Student: Which surface of this RNA-binding protein does the nanobody cover?

The target is MTERVLQVAVEQQYFHAMLSGEKTEEYREANQYWTRRLDGREFDKVVITLGYPSKTDMKRRLEMPFTGISRKTIRHPHFGEKDLEVFAINIAPREQWTHDPALTHKKA

The starting nanobody is QVQLQESGGGLVQPGGSLRLSCAASGDVSSILILGWYRQSPGKQRELVATIFDDGGTDHVYSVKGRFTISRENAKNAWYLQMNSLKPEDTGVYYCHAILRNSPPSWGQGTQVTVSS

Computed backbone of the complex, before any changes:
């Protein structure tokens, strides 16, 4: 049975925040593109990449089980910005990651 | 364990340049990613630039073209060359290392002030 993978490219500040443990959710605007890909969908695995690295670049890649997506509304408190609906992709607790570039893999 | 020490901060006029240095000691080979963060008054600490142990670099948009992160392998030292400095670049600059098999390590910070 084919594994269902949600792959998401992020910028360096978000990638590093996930590696530092500061970031536990990744947002995508709930526009038509992301709604088609995320709404009502289930996945087995989440893959986070720093940009679009080569397939062999395991340093710029995080892998973890899919543990959920929720909808949220984000509001900027200043300058009259509209409320923005987003999908919040859960970043699994780091001990559950199946690939962590900052860990030497502990495989026997 | 890795210890990080920044140097090279100071007061500079707009349009000027500074070079920050980050010296690493201890288990330096465990550094996967070295980064520079900055914290401006009243703001959260933000990432500025990173360099991976394979030499790959990345810079945030606001400093792209003005700042350059680099590494001097022989000295276990990393640099942030800051050109065309602006008042909004004022803040405390921190060296930060994502380490293999250890929590990240932070330097103590060095003050950069850009004032006309």
């Amino acid at each position: 049975m084919t594994e269902r993978v949600l792959q998401v490219a992020v910028e360096q500040q978000y990638f590093h925040a996930m590696l530092s443990g500061e970031k536990t959710e990744e947002y995508r605007e709930a526009n038509q593109y992301w709604t088609r890909r995320l709404d009502g969908r289930e996945f087995d695995k989440v893959v986070i990449t720093l940009g679009y690295p080569s397939k062999t670049d395991m340093k710029r890649r995080l892998e973890m089980p899919f543990t959920g997506i929720s909808r949220k509304t984000i509001r900027h408190p200043h300058f009259g910005e509209k409320d923005l609906e987003v999908f919040a992709i859960n970043i699994a607790p780091r001990e559950q990651w199946t690939h962590d570039p900052a860990l030497t893999h502990k495989k026997a | 364990q890795v210890q990080l020490q920044e140097s090279g901060g100071g007061l500079v006029q707009p349009g000027g340049s500074l070079r920050l240095s980050c010296a690493a000691s201890g288990d330096v080979s465990s550094i996967l990613i070295l980064g520079w963060y900055r914290q401006s008054p009243g703001k959260q600490r933000e990432l500025v630039a990173t360099i991976f142990d394979d030499g790959g670099t990345d810079h945030v948009y606001s400093v792209k073209g003005r700042f350059t992160i680099s590494r001097e392998n022989a000295k276990n030292a990393w640099y942030l060359q800051m050109n065309s400095l602006k008042p909004e670049d004022t803040g405390v600059y921190y060296c930060h290392a994502i380490l293999r098999n250890s929590p990240p390590s932070w330097g103590q910070g060095t003050q950069v002030t850009v004032s006309s």

Tutor: It covers a helical stretch of the target from Q12 to S20, strand residue L50, a positively charged loop bearing K59 and R60, and another loop from P101 to T104. Numbering runs sequentially along each chain. All structures and binding effects here are computed, not measured.

Student: Taking that nanobody as the baseline, what about a candidate with D58->Q in CDR2 and I98->V, L99->I and N101->D in CDR3?

Tutor: It is expected to hurt badly. In the baseline, D58 rests on target Q12, I98 on target H16 and L19, and N101 hydrogen-bonds to target A102 and T104. The candidate has no reliable pose, so its contacts are unknown.

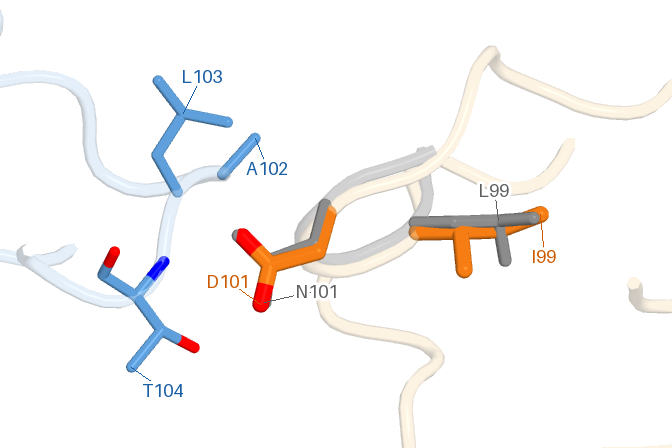
N101->D and L99->I, overlaid on the baseline pose near target A102, L103 and T104, with old side chains gray, new ones orange and target residues blue. The close-ups each come from a single predicted structure, whose polar contacts are dashed; the discussion ignores those that don't recur across predictions.

Student: How about D58->G, H59->N, R100->L and N101->S?

Tutor: Predicted binding is essentially unchanged, so the baseline stays. Binder R100 sat near the like-charged target K59, whereas leucine packs against target A102 and H105. Serine keeps the backbone hydrogen bond to target A102 but loses those to T104, and G58 only grazes target Q12. Gains and losses may cancel.

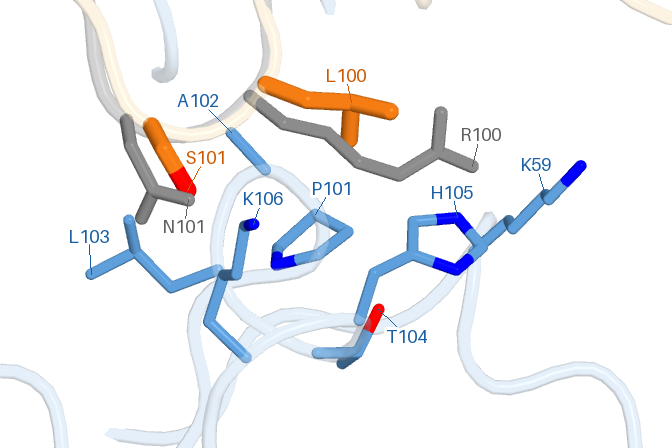
N101->S and R100->L beside target K59, A102, T104 and H105.

Student: And D54->E, I98->M, L99->I and R100->Q?

Tutor: These are predicted to diminish binding sharply. Binder D54 formed a salt bridge with target R60. Glutamate keeps the charge with a longer reach, but with no dependable pose, I can't say which replacement does the damage.

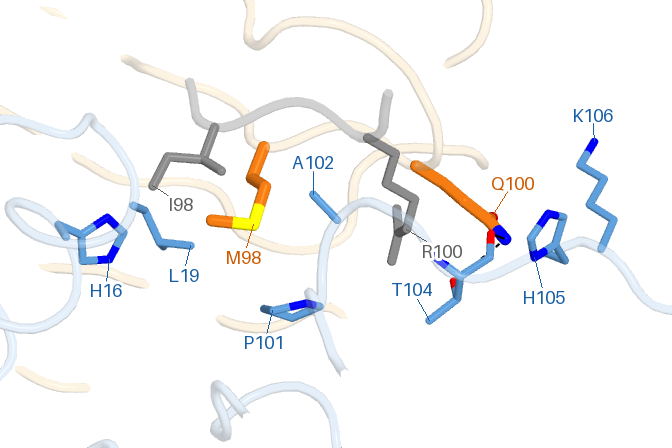
I98->M and R100->Q near target H16, L19 and A102.

Student: What do T50->A and G56->S in CDR2 do alongside R100->A?

Tutor: They are expected to hurt. Binder T50 lay against target H16, and R100 against target A102. Alanines offer less surface, which might outweigh removing a repulsive charge, though the pose is uncertain.

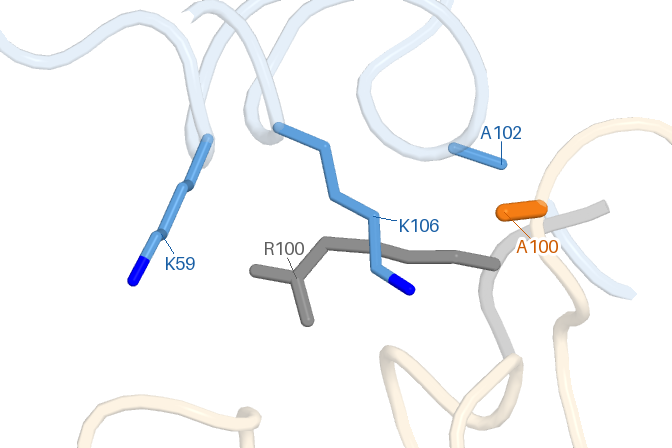
R100->A near target K59, A102 and K106.

Student: Suppose we pair I33->T in CDR1 with R100->K.

Tutor: Predicted binding falls steeply, and no clear pose emerges. Threonine is smaller and more polar than the isoleucine that met target H16, while lysine retains the positive charge that lay near target K59.

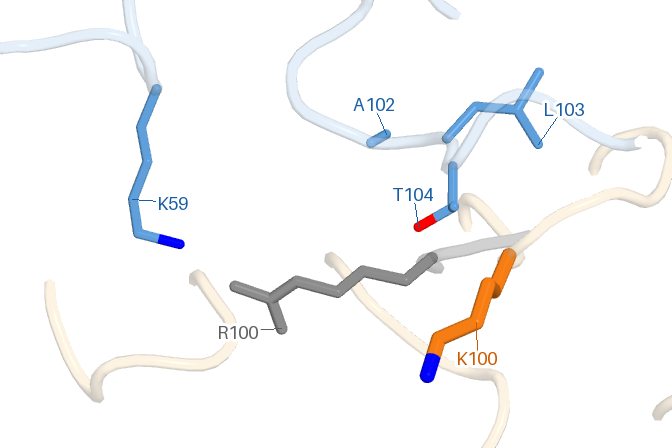
R100->K near target K59, A102 and T104.

Student: What happens with L32->N, F52->G, D54->N and I98->V?

Tutor: That set is expected to hurt greatly. Binder L32 packed against target K59, P101 and A102, and F52 against target L50, K59 and R60. Stripping away so much nonpolar surface could explain why the candidate can't be placed reliably.

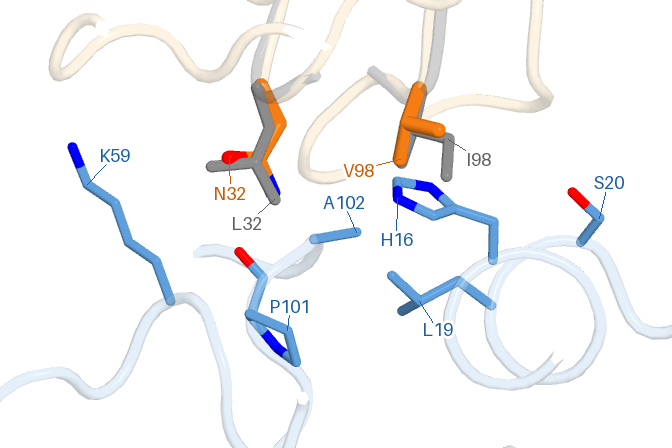
L32->N and I98->V, overlaid on the baseline pose near target H16, L19, K59 and P101.

Student: Consider I33->L, F52->Y, D53->E and H96->S.

Tutor: They are predicted to diminish binding severely. Binder D53 made a salt bridge with target K59, and H96 brushed target S20. The first three replacements are chemically mild, and without a trustworthy pose the loss goes unexplained.

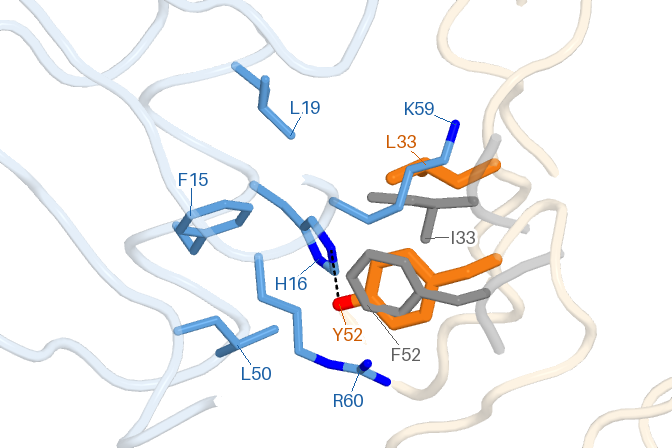
F52->Y and I33->L near target F15, H16, L50 and K59.

Student: What of L32->P, F52->P and D54->M?

Tutor: A large loss of binding is predicted, with no settled pose. Prolines may distort CDR1 and CDR2 where they met target K59, and methionine can't form a salt bridge with target R60.

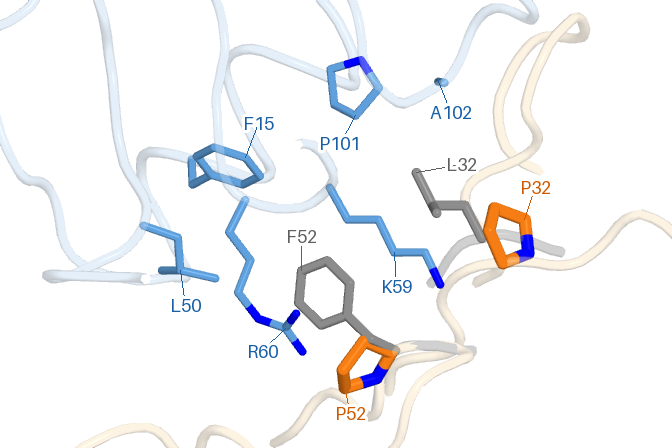
L32->P and F52->P, overlaid on the baseline pose near target L50, K59, R60 and P101.

Student: And two glutamates, L32->E and G56->E?

Tutor: The pair is expected to hurt considerably, and the pose is unresolved. Acids might seem to suit target K59 and R60, but binder L32 also covered nonpolar target P101 and A102, where a charge probably fits poorly.

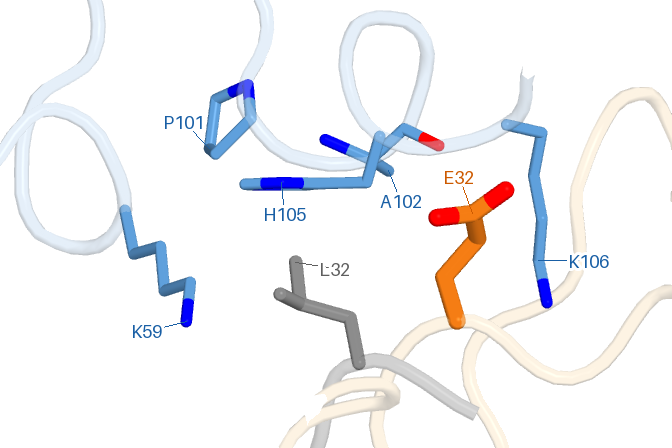
L32->E near target K59, P101 and A102.

Student: How do I33->H, R100->W and N101->A fare?

Tutor: They are predicted to diminish binding drastically. Alanine lacks the polar side chain that binder N101 presented to target T104, and the new rings may crowd target H16 and A102. With the pose in doubt, that is conjecture.

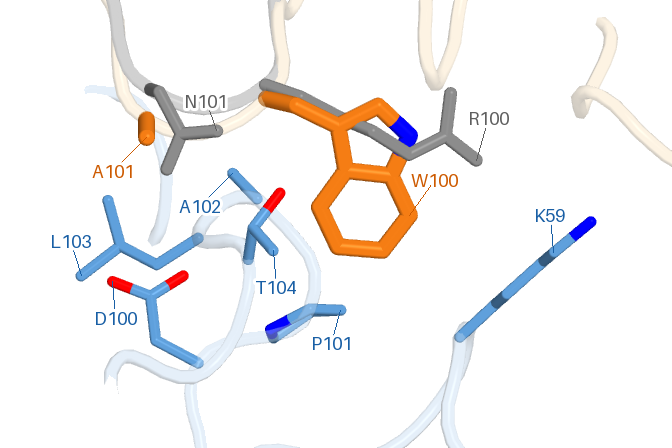
R100->W and N101->A, overlaid on the baseline pose near target K59, A102 and T104.

Student: What about T50->L, F52->Y and D54->E, all in CDR2?

Tutor: Expect them to hurt a great deal. Each enlarges a residue that already touched the target, at H16, L50 or R60. Perhaps room is limited, but no credible pose confirms it.

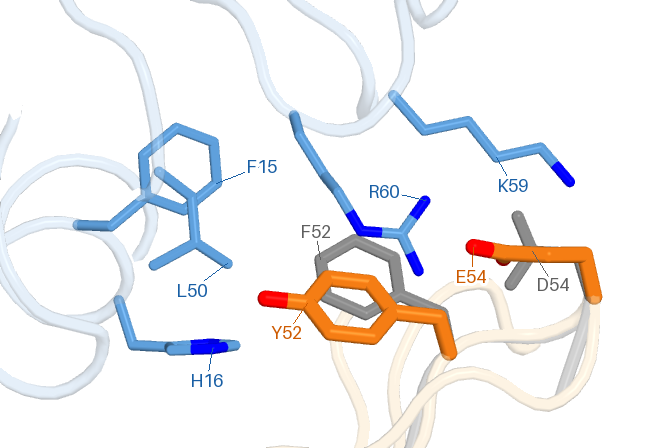
F52->Y and D54->E, overlaid on the baseline pose near target L50, K59 and R60.

Student: Take L32->A, D54->F and L99->T.

Tutor: Predicted binding drops heavily, leaving no firm pose. Alanine probably can't span target K59, P101 and A102 as leucine did, and phenylalanine removes the charge that paired with target R60.

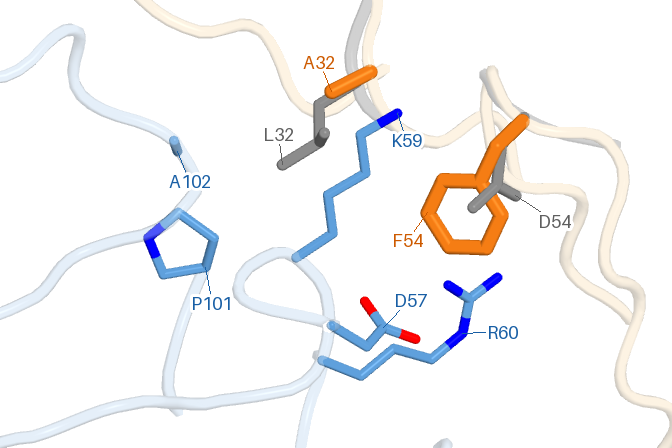
L32->A and D54->F, overlaid on the baseline pose near target K59, R60 and P101.

Student: What if we combine L32->Q, F52->Y, D58->E and H96->R?

Tutor: The combination is expected to hurt markedly, and its placement is unclear. Glutamine is polar where leucine covered target P101 and A102. Every candidate with binder Y52 so far fares poorly, though none isolates it.

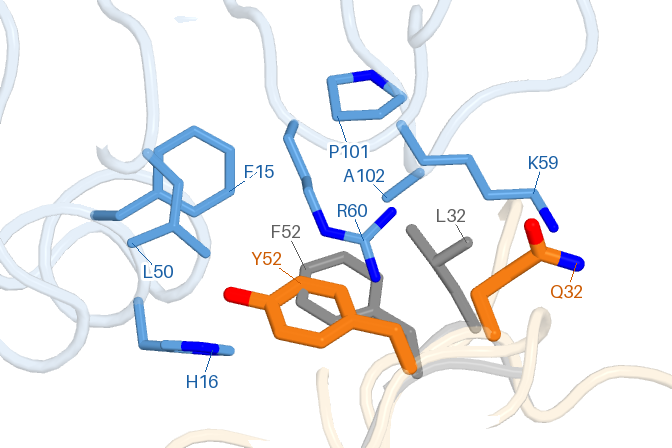
L32->Q and F52->Y, overlaid on the baseline pose near target L50, K59 and P101.

Student: And two valines, T50->V and F52->V?

Tutor: They are predicted to diminish binding substantially. Valine matches the shape of the threonine beside target H16 but lacks its hydroxyl, and is much smaller than the ring against target L50, K59 and R60. Either could matter, as no pose is convincing.

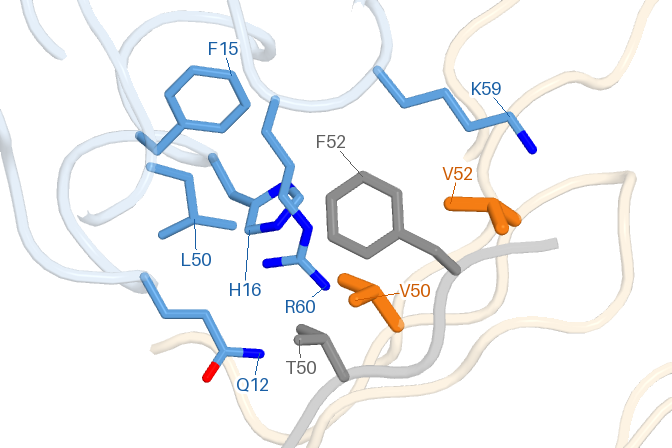
F52->V and T50->V near target H16, L50, K59 and R60.

Student: What comes of D58->H, I98->Q and N101->W?

Tutor: A major decline in binding is predicted. Glutamine is more polar than the isoleucine against target L19, and tryptophan may be too bulky beside target A102 to T104. The new contacts can't be determined.

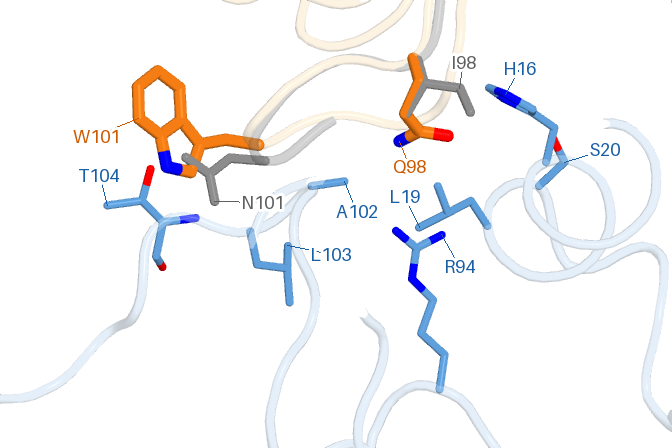
N101->W and I98->Q, overlaid on the baseline pose near target L19, A102 and T104.

Student: How about L32->F, G56->S, D58->E and R100->F?

Tutor: These are predicted to boost binding, and the candidate becomes the baseline. Binder F32 keeps leucine's contacts with target K59, P101 and A102. F100 packs on target A102 and T104, with no positive charge to repel K59. Target R60 loses its salt bridge with binder D54 but gains one with E58, plus a hydrogen bond from S56. Both G56->S and D58->E also appear in poorer candidates, so their company seems to matter.

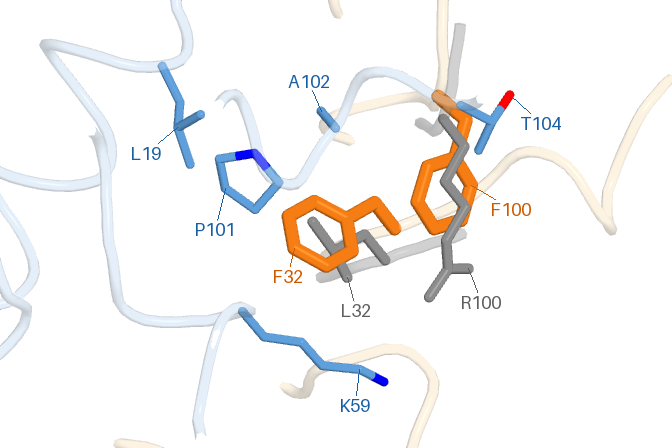
L32->F and R100->F near target K59, P101, A102 and T104.

Student: From there, what do I33->L, D53->N and N101->G do?

Tutor: They are expected to help, and all three join the baseline. Binder N53 trades a salt bridge with target K59 for a hydrogen bond. G101 keeps the backbone bond to target A102 but gives up those to T104. L33 only skims target H16, which loses binder I98 but gains hydrogen bonds from binder Y37 and T50, while binder F52 reaches target F15. A better seat on the helix may repay the losses.

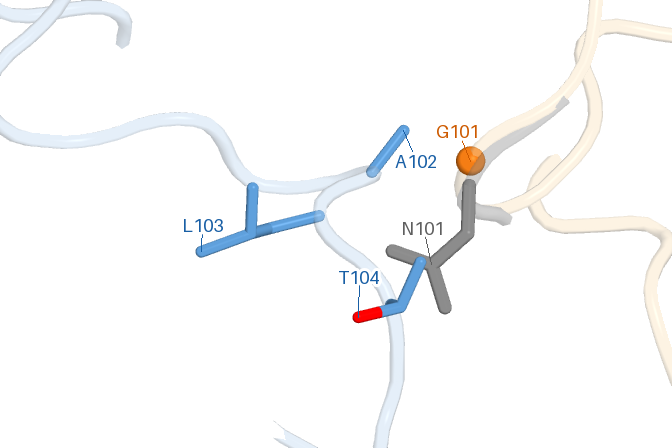
N101->G beside target A102, L103 and T104.

Student: And V28->S in CDR1 with S102->E in CDR3?

Tutor: This pair is predicted to boost binding, so it is kept too. Neither position touches the target consistently, before or after, so contacts don't explain the gain.

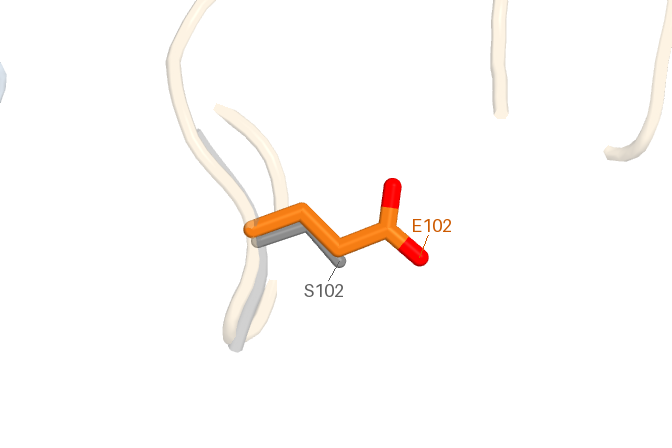
S102->E, with no target residue close enough to be drawn.

Student: Which design comes out best overall?

Tutor: That last candidate, which has a confidently modelled interface and is predicted to bind far better than the starting nanobody.

Its sequence is QVQLQESGGGLVQPGGSLRLSCAASGDSSSIFLLGWYRQSPGKQRELVATIFNDGSTEHVYSVKGRFTISRENAKNAWYLQMNSLKPEDTGVYYCHAILFGEPPSWGQGTQVTVSS

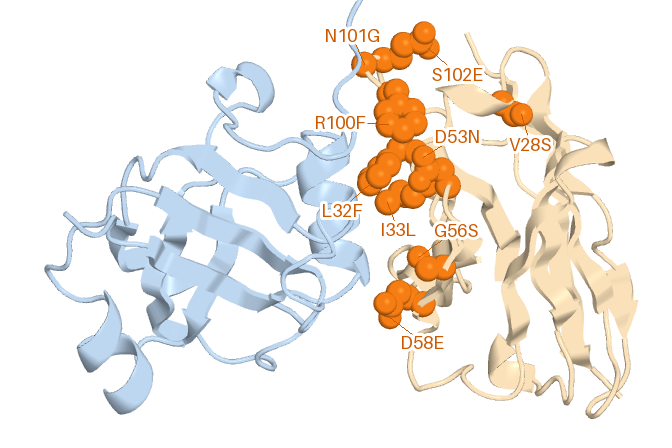
The final complex, with the target pale blue, the binder pale orange and side chains that differ from the start as orange spheres.

Student: So what does this target want from a binder?

Tutor: The predictions favor large nonpolar side chains at binder positions 32, 52 and 100: phenylalanines that together cover target F15, L50, K59, R60, P101 and A102. Along the target's helix, they favor nonpolar binder L47 against Q12 and Q13, I98 against L19 and S20, and hydroxyl-bearing Y37 and T50 to hydrogen-bond with H16. The target's basic loop suits polar or acidic partners, with binder N53 at K59, and S56 and E58 at R60. Binder position 101 can be small, since its backbone bonds to target A102.

They argue against small or polar residues at binder position 32, replacing F52 or I98, and probably a positive charge at 100. Since the replacements come in groups, each preference remains an inference.